Mutating a nanobody against a DUF3168 protein

The surface this nanobody covers, on a DUF3168 domain-containing protein from Thermoactinomycetaceae, takes in the N-terminus, parts of two helices and the edge of a strand. It mixes hydrophobic side chains with charged groups and exposed backbone.

Target sequence: MINIKPIVYQALGNNQALISIVGDRIDYLKSSSNDLPRITFFEVNNVDGDYVDDQAQSGRVSVQVSIWCGDATHLTPIIQEVNNTMKEIGFYRTSSVDLYENDTQIYHKALRYSAKFNL

Starting nanobody: QVQLQESGGGLVQAGGSLRLSCAASGSTFNLRGMGWYRQAPGKQRELVAHSYSSGLILYADSVKGRFTISRDNAKNTVYLQMNSLKPEDTAVYYCNALIRRSEEDFVFYWGQGTQVTVSS

Here is the predicted structure of the unmutated complex.
Amino acid sequence: MINIKPIVYQALGNNQALISIVGDRIDYLKSSSNDLPRITFFEVNNVDGDYVDDQAQSGRVSVQVSIWCGDATHLTPIIQEVNNTMKEIGFYRTSSVDLYENDTQIYHKALRYSAKFNL
Amino acid sequence: QVQLQESGGGLVQAGGSLRLSCAASGSTFNLRGMGWYRQAPGKQRELVAHSYSSGLILYADSVKGRFTISRDNAKNTVYLQMNSLKPEDTAVYYCNALIRRSEEDFVFYWGQGTQVTVSS
Repeated sequence: MINIKPIVYQALGNNQALISIVGDRIDYLKSSSNDLPRITFFEVNNVDGDYVDDQAQSGRVSVQVSIWCGDATHLTPIIQEVNNTMKEIGFYRTSSVDLYENDTQIYHKALRYSAKFNL
Repeated sequence: QVQLQESGGGLVQAGGSLRLSCAASGSTFNLRGMGWYRQAPGKQRELVAHSYSSGLILYADSVKGRFTISRDNAKNTVYLQMNSLKPEDTAVYYCNALIRRSEEDFVFYWGQGTQVTVSS
């Protein structure tokens, strides 16, 4: 399957509206800084997900983009720019989950995206 | 359906150049991007370069400054000019096309691949 790291990383980094909010705080797998707001992303799975009749016709790659923010009211513009960028590079959103980290008092918005590949 | 036809691969000495071409045919009016990936034996298929209809162009860090992607939109054809080739560039190079089938349905199509071998 494909390595999604350079695709997602470079696409997010080319969105100037997003960068104006999060700066260079976009990391693969784990954050390099505790500063907020920040973004991490990682691959969730690579599976055959779409069957036609009795044959797999495509594969699917799923990515999570996590937004970490101390103030929930700042999430909306970040979410919108992430969605715009992921759609541009062929990933559509499949879920959106709000989480709150009680230990650190940080909002975590987990956005999941999928792309389909013809097999 | 979309069909992708690659050409231009081959054997070349280190420091040399090659130009890959890939033409898309079939249902291409919703073509949103074309690009190139490569795969060496035992490794993941990785981005080389991709040109999106938005104007966004992505390159792998390992090829920046050496490879240039370009498109001829009238022919639905993408090109990859590969200069200053290194043995590490040896791989099968796959053409890739991004097609929007509906507002929320995007699919990447793969070509059959073309071998590029760079000898020292």

Numbering is sequential along each chain and follows no antibody scheme. Nothing here was measured: the structures and the effects on binding are all computed.

At the start, the nanobody's framework covers target I2 and I7, and CDR2 reaches the helical residues Q10, N14, E88 and I89. CDR3 crosses target G90 and pairs, backbone to backbone, with the strand at K116 and N118. Each step mutates the current lead, the best design so far.

The first step combines S54R and L58Y in CDR2, and predicted binding is far weaker. Originally S54 hydrogen-bonds to target E88, while L58 rests against target I7 and Q10. The variant cannot be placed reliably on the target. Both replacements are larger, so crowding is plausible, but we cannot assign it to either.

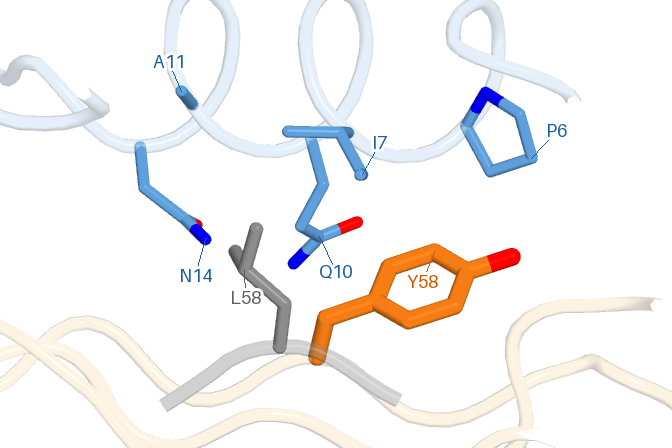
L58Y near target I7, Q10 and A11, with the old side chain gray, the new one orange and target residues blue. These views use one predicted model apiece and draw its polar contacts as dashes; only those that persist from model to model count as bonds in the text.

With L98K in CDR3, computed binding drops sharply. The leucine lies against target G90, and with lysine no dependable complex emerges. Glycine offers no side chain to pair with, so the likely trouble is a charge placed where a nonpolar group had covered backbone.

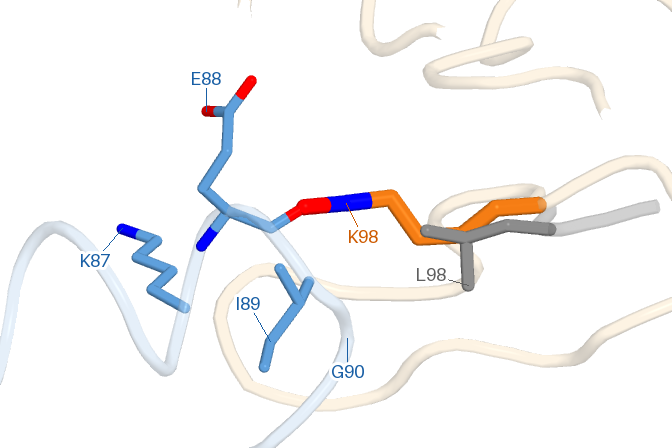
L98K beside target K87, E88, I89 and G90.

Next comes L56S in CDR2, which scores about level with the current lead and is not kept. The leucine's contacts with target N14 and E88 give way to a serine hydrogen bond to E88. Target Q10 loses its bond to the backbone of binder Y59 but gains bonds to D61 and K64, and some contact with target I2 and I7 goes. The exchanges seem to cancel.

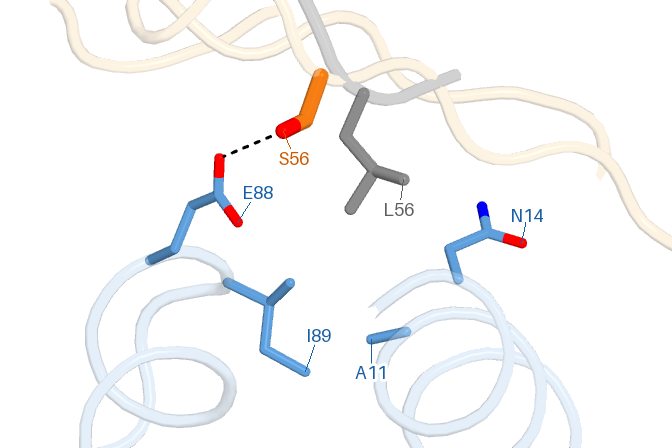
L56S with target N14, E88 and I89.

Y59I in CDR2 and F106L in CDR3 together make predicted binding stronger, and both enter the current lead. Position 59 bonds to target Q10 through its backbone, which isoleucine does just as tyrosine did. At 106, leucine keeps the phenylalanine's contact with target G90 and gives up K87. These contacts do not explain the gain, nor say which mutation supplies it.

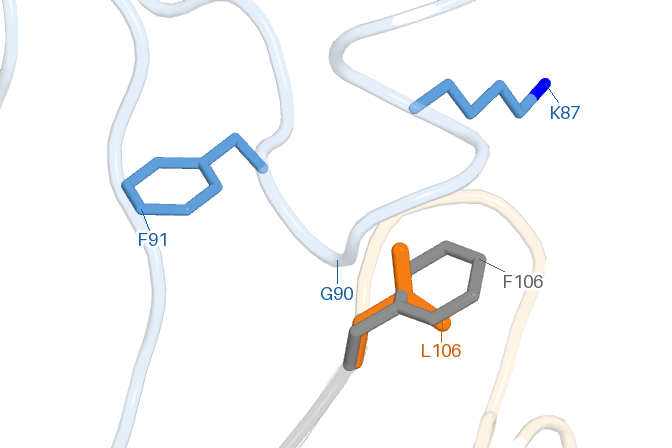
F106L near target K87, G90 and F91.

Pairing L58F with F108Q in CDR3 sends predicted affinity steeply down. Binder L58 had lain along the first helix, and F108 had covered target G90, A115 and F117 while its backbone bonded to K116 and N118. The variant has no trustworthy binding position. Extra bulk at the helix or a polar amide on that nonpolar patch could each be responsible.

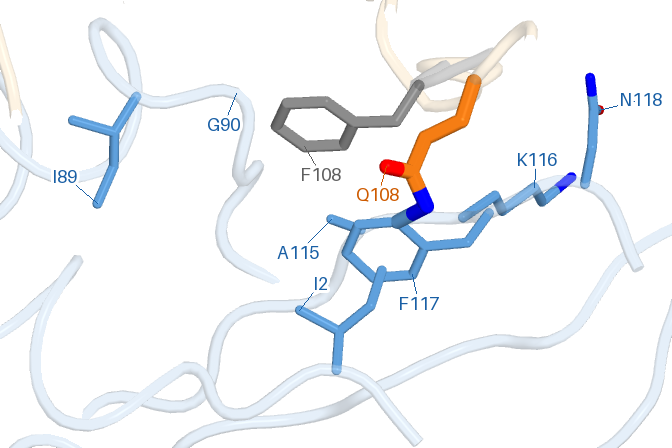
F108Q among target G90, A115, K116 and F117.

Computed binding goes up with L106P, which joins the current lead. Where leucine touched target G90, proline meets Y92, and binder D105 now leans on Y92 too. D105 loses its salt bridge to target K116, but binder R101 also moves away from that like-charged lysine. Proline restricts the backbone and sits well against aromatic rings, so it may hold CDR3 in a favorable shape.

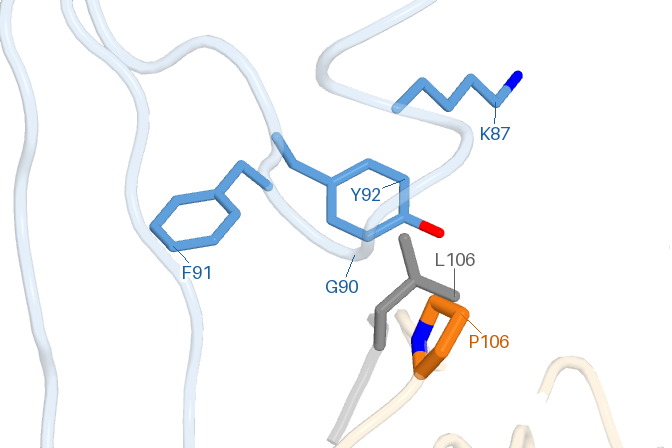
L106P with target G90, F91 and Y92.

The combination of P106Y and F108H scores below the current lead. Tyrosine returns position 106 from target Y92 to G90, and both the salt bridge and the like-charge approach at target K116 reappear. Histidine keeps the strand hydrogen bonds and target F117 but lets go of G90 and A115. Losing the proline and shrinking the ring at 108 may both cost something.

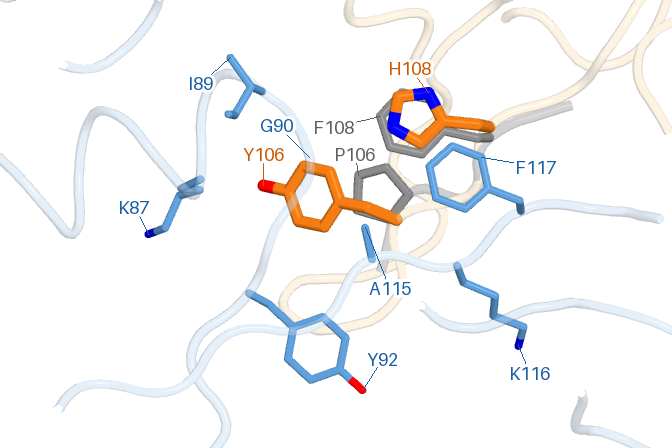
P106Y and F108H with target G90, Y92, A115 and F117.

E103D leaves predicted affinity essentially unchanged, and the glutamate stays. Neither version of this CDR3 residue makes lasting contact with the target, so shortening it while keeping its charge has little to disturb.

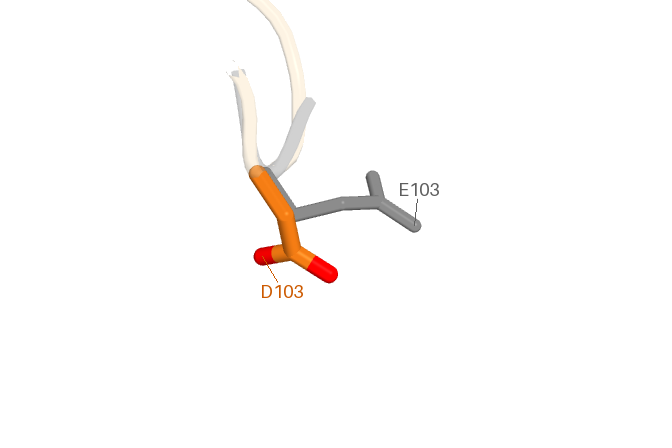
E103D, with no target residue close enough to be drawn.

When P106V is tried alone, predicted binding is weaker. Valine touches target G90 instead of Y92, binder D105 also leaves Y92, and binder R101 comes near target K116 again. As with leucine, a hydrophobic side chain is not enough, which supports the idea that proline works through loop shape.

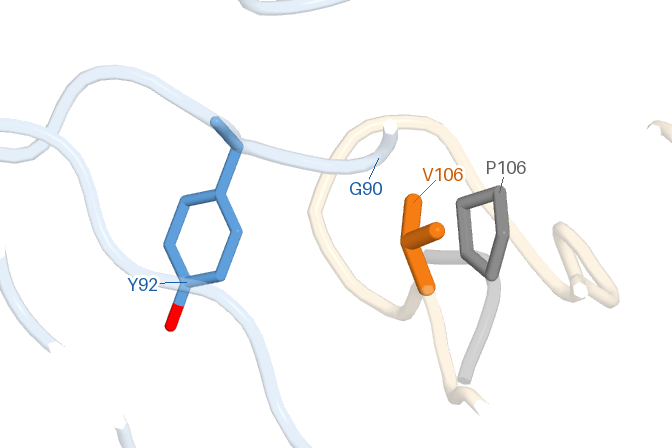
P106V beside target G90 and Y92.

Predicted affinity falls with L98Y and F108K. Tyrosine retains target G90 and adds I89 and a hydrogen bond to the K87 backbone. Lysine keeps the phenylalanine's contacts and bonds to the backbone of target I89, while binder E103 forms a salt bridge with K87. However, binder V107 loses target K116 and F117, and D105 leaves Y92. The new polar bonds may not repay those losses and the partial burial of a charge.

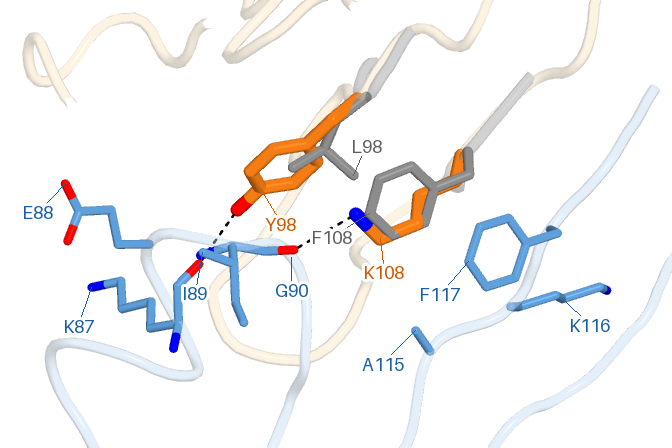
L98Y and F108K with target K87, I89, G90, A115 and F117.

F108I on its own scores far below the current lead. Isoleucine preserves the strand hydrogen bonds and contact with target F117, but no longer reaches G90 or A115. Binder V107 and D105 again lose contacts, as R100 and E103 move against target K87. Since isoleucine is also hydrophobic, the reach and flat shape of phenylalanine appear to matter here.

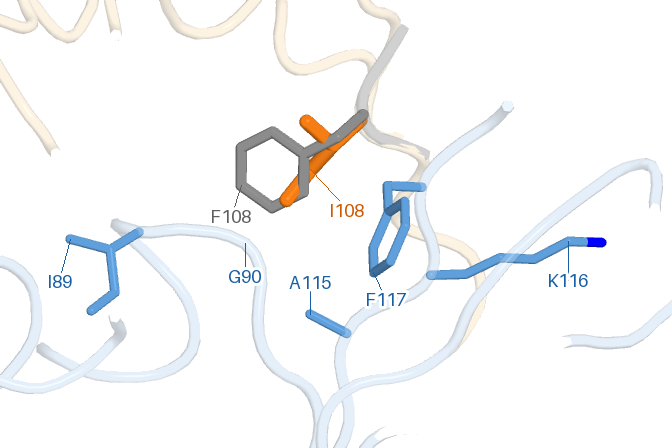
F108I with target G90, A115 and F117.

Y52S in CDR2 makes predicted binding much weaker. The tyrosine had covered target I89, whereas serine hydrogen-bonds to E88 instead. Binder Y37 and L58 also lose touch with target I7. A small polar residue apparently cannot replace a ring that shields I89 and may brace the neighboring contacts.

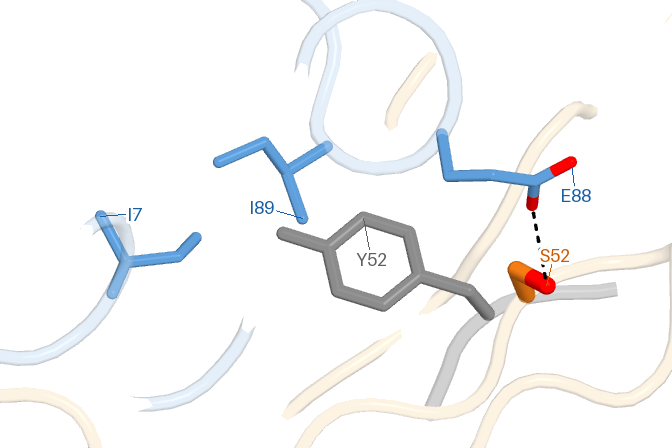
Y52S near target I7, E88 and I89.

After L56I and L58I, computed binding holds about steady, so the leucines remain. Position 56 keeps target E88 and trades N14 for I89. Position 58 keeps target Q10 and A11 but loses I7, as do framework residues Y37 and L47. Side chains of the same size and character seem tolerated, even with some rearrangement.

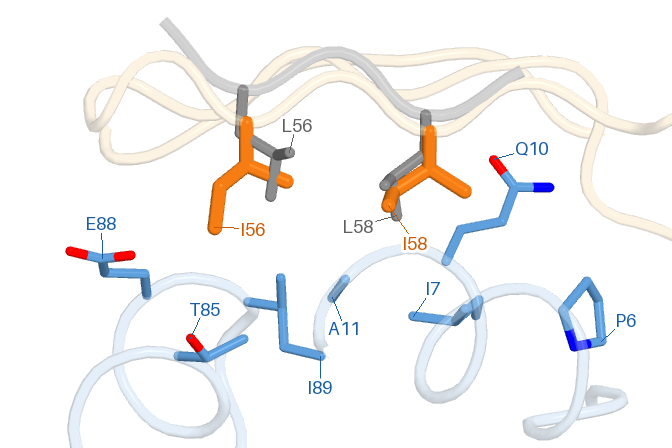
L56I and L58I with target I7, Q10, A11, E88 and I89.

Putting L58Y together with F108E brings a large fall in predicted affinity. The lead's contacts at the first helix and around target F117 cannot be followed, because the variant's placement is too uncertain. Glutamate would put a charge on the nonpolar patch. An aromatic at 58 has now accompanied an unreliable complex in every attempt, though always with a second mutation.

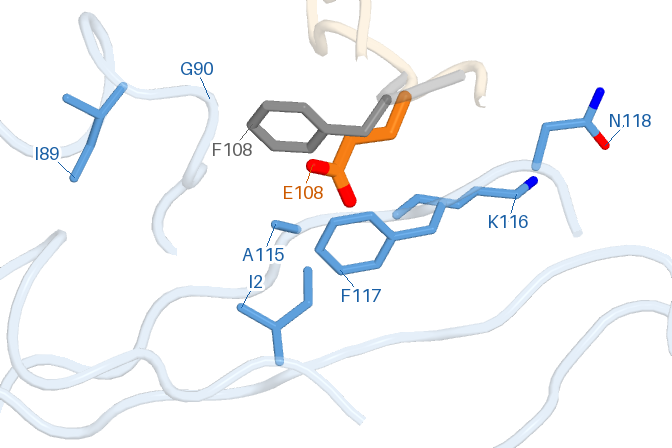
F108E near target G90, A115 and F117, with the variant laid onto the earlier design's pose.

With S54A and L56F, computed binding goes down. Alanine lacks the hydroxyl that bonded to target E88 and only grazes that residue, while phenylalanine touches N14 and E88 as leucine did. The lost hydrogen bond is a reasonable suspect, although the larger ring could contribute.

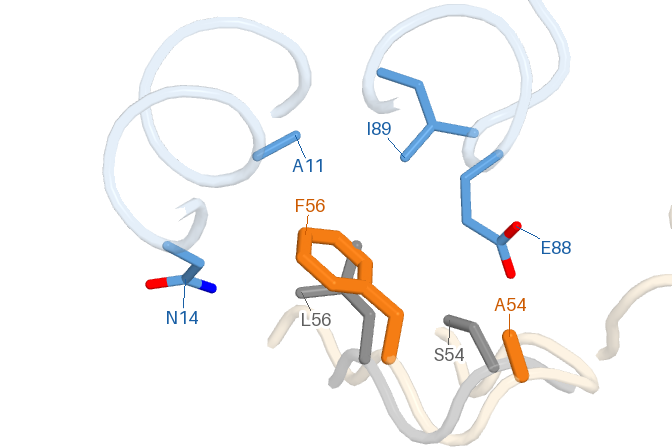
S54A and L56F with target N14, E88 and I89.

E104S and V107F, both in CDR3, make predicted binding stronger and are carried forward. Position 104 has no persistent target contact before or after. Phenylalanine at 107 keeps the valine's contacts with target K116, F117 and N118 and extends to S58. Framework Q44 and E46 also engage target N3, while binder D105 leaves Y92. Broader coverage of the strands may explain the gain, but removing the charge at 104 could also help.

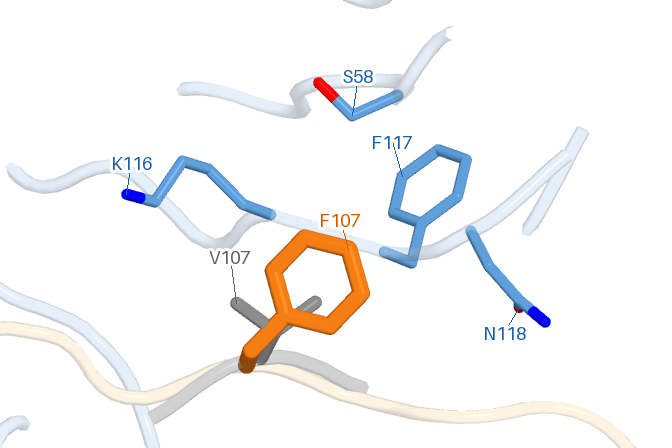
V107F with target S58, K116, F117 and N118.

That design is the best of the run. It carries Y59I, E104S, F106P and V107F relative to the start, and its predicted binding is far stronger, with a confidently modelled interface.

Final nanobody: QVQLQESGGGLVQAGGSLRLSCAASGSTFNLRGMGWYRQAPGKQRELVAHSYSSGLILIADSVKGRFTISRDNAKNTVYLQMNSLKPEDTAVYYCNALIRRSESDPFFYWGQGTQVTVSS

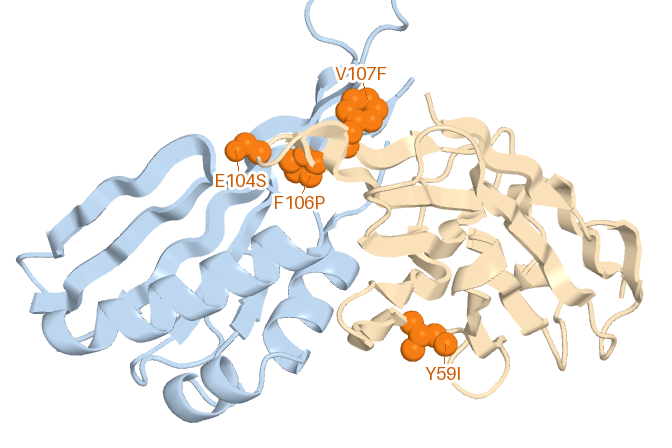
The whole final complex, with the target pale blue, the binder pale orange and side chains that differ from the start as orange spheres.

The predictions favor a binder that pairs with the target's strand at K116 and N118 and covers the nonpolar surface beside it. In CDR3, that means phenylalanine at 108 over target G90, A115 and F117, leucine at 98 against G90, and proline at 106 by Y92. Phenylalanine at 107 also fits, though it was only tested with E104S. In CDR2, they favor tyrosine at 52 on target I89, a leucine-sized aliphatic at 58 and probably serine at 54 for E88, with the framework covering target I2 and I7. Positions 56 and 103 allow some latitude.

They argue against lysine at 98, shrinking 52, and replacing the proline at 106 or the phenylalanine at 108. Aromatics at 58 are suspect, on evidence from paired mutations only. New hydrogen bonds and salt bridges do not, in these models, make up for lost hydrophobic coverage at the heart of the interface.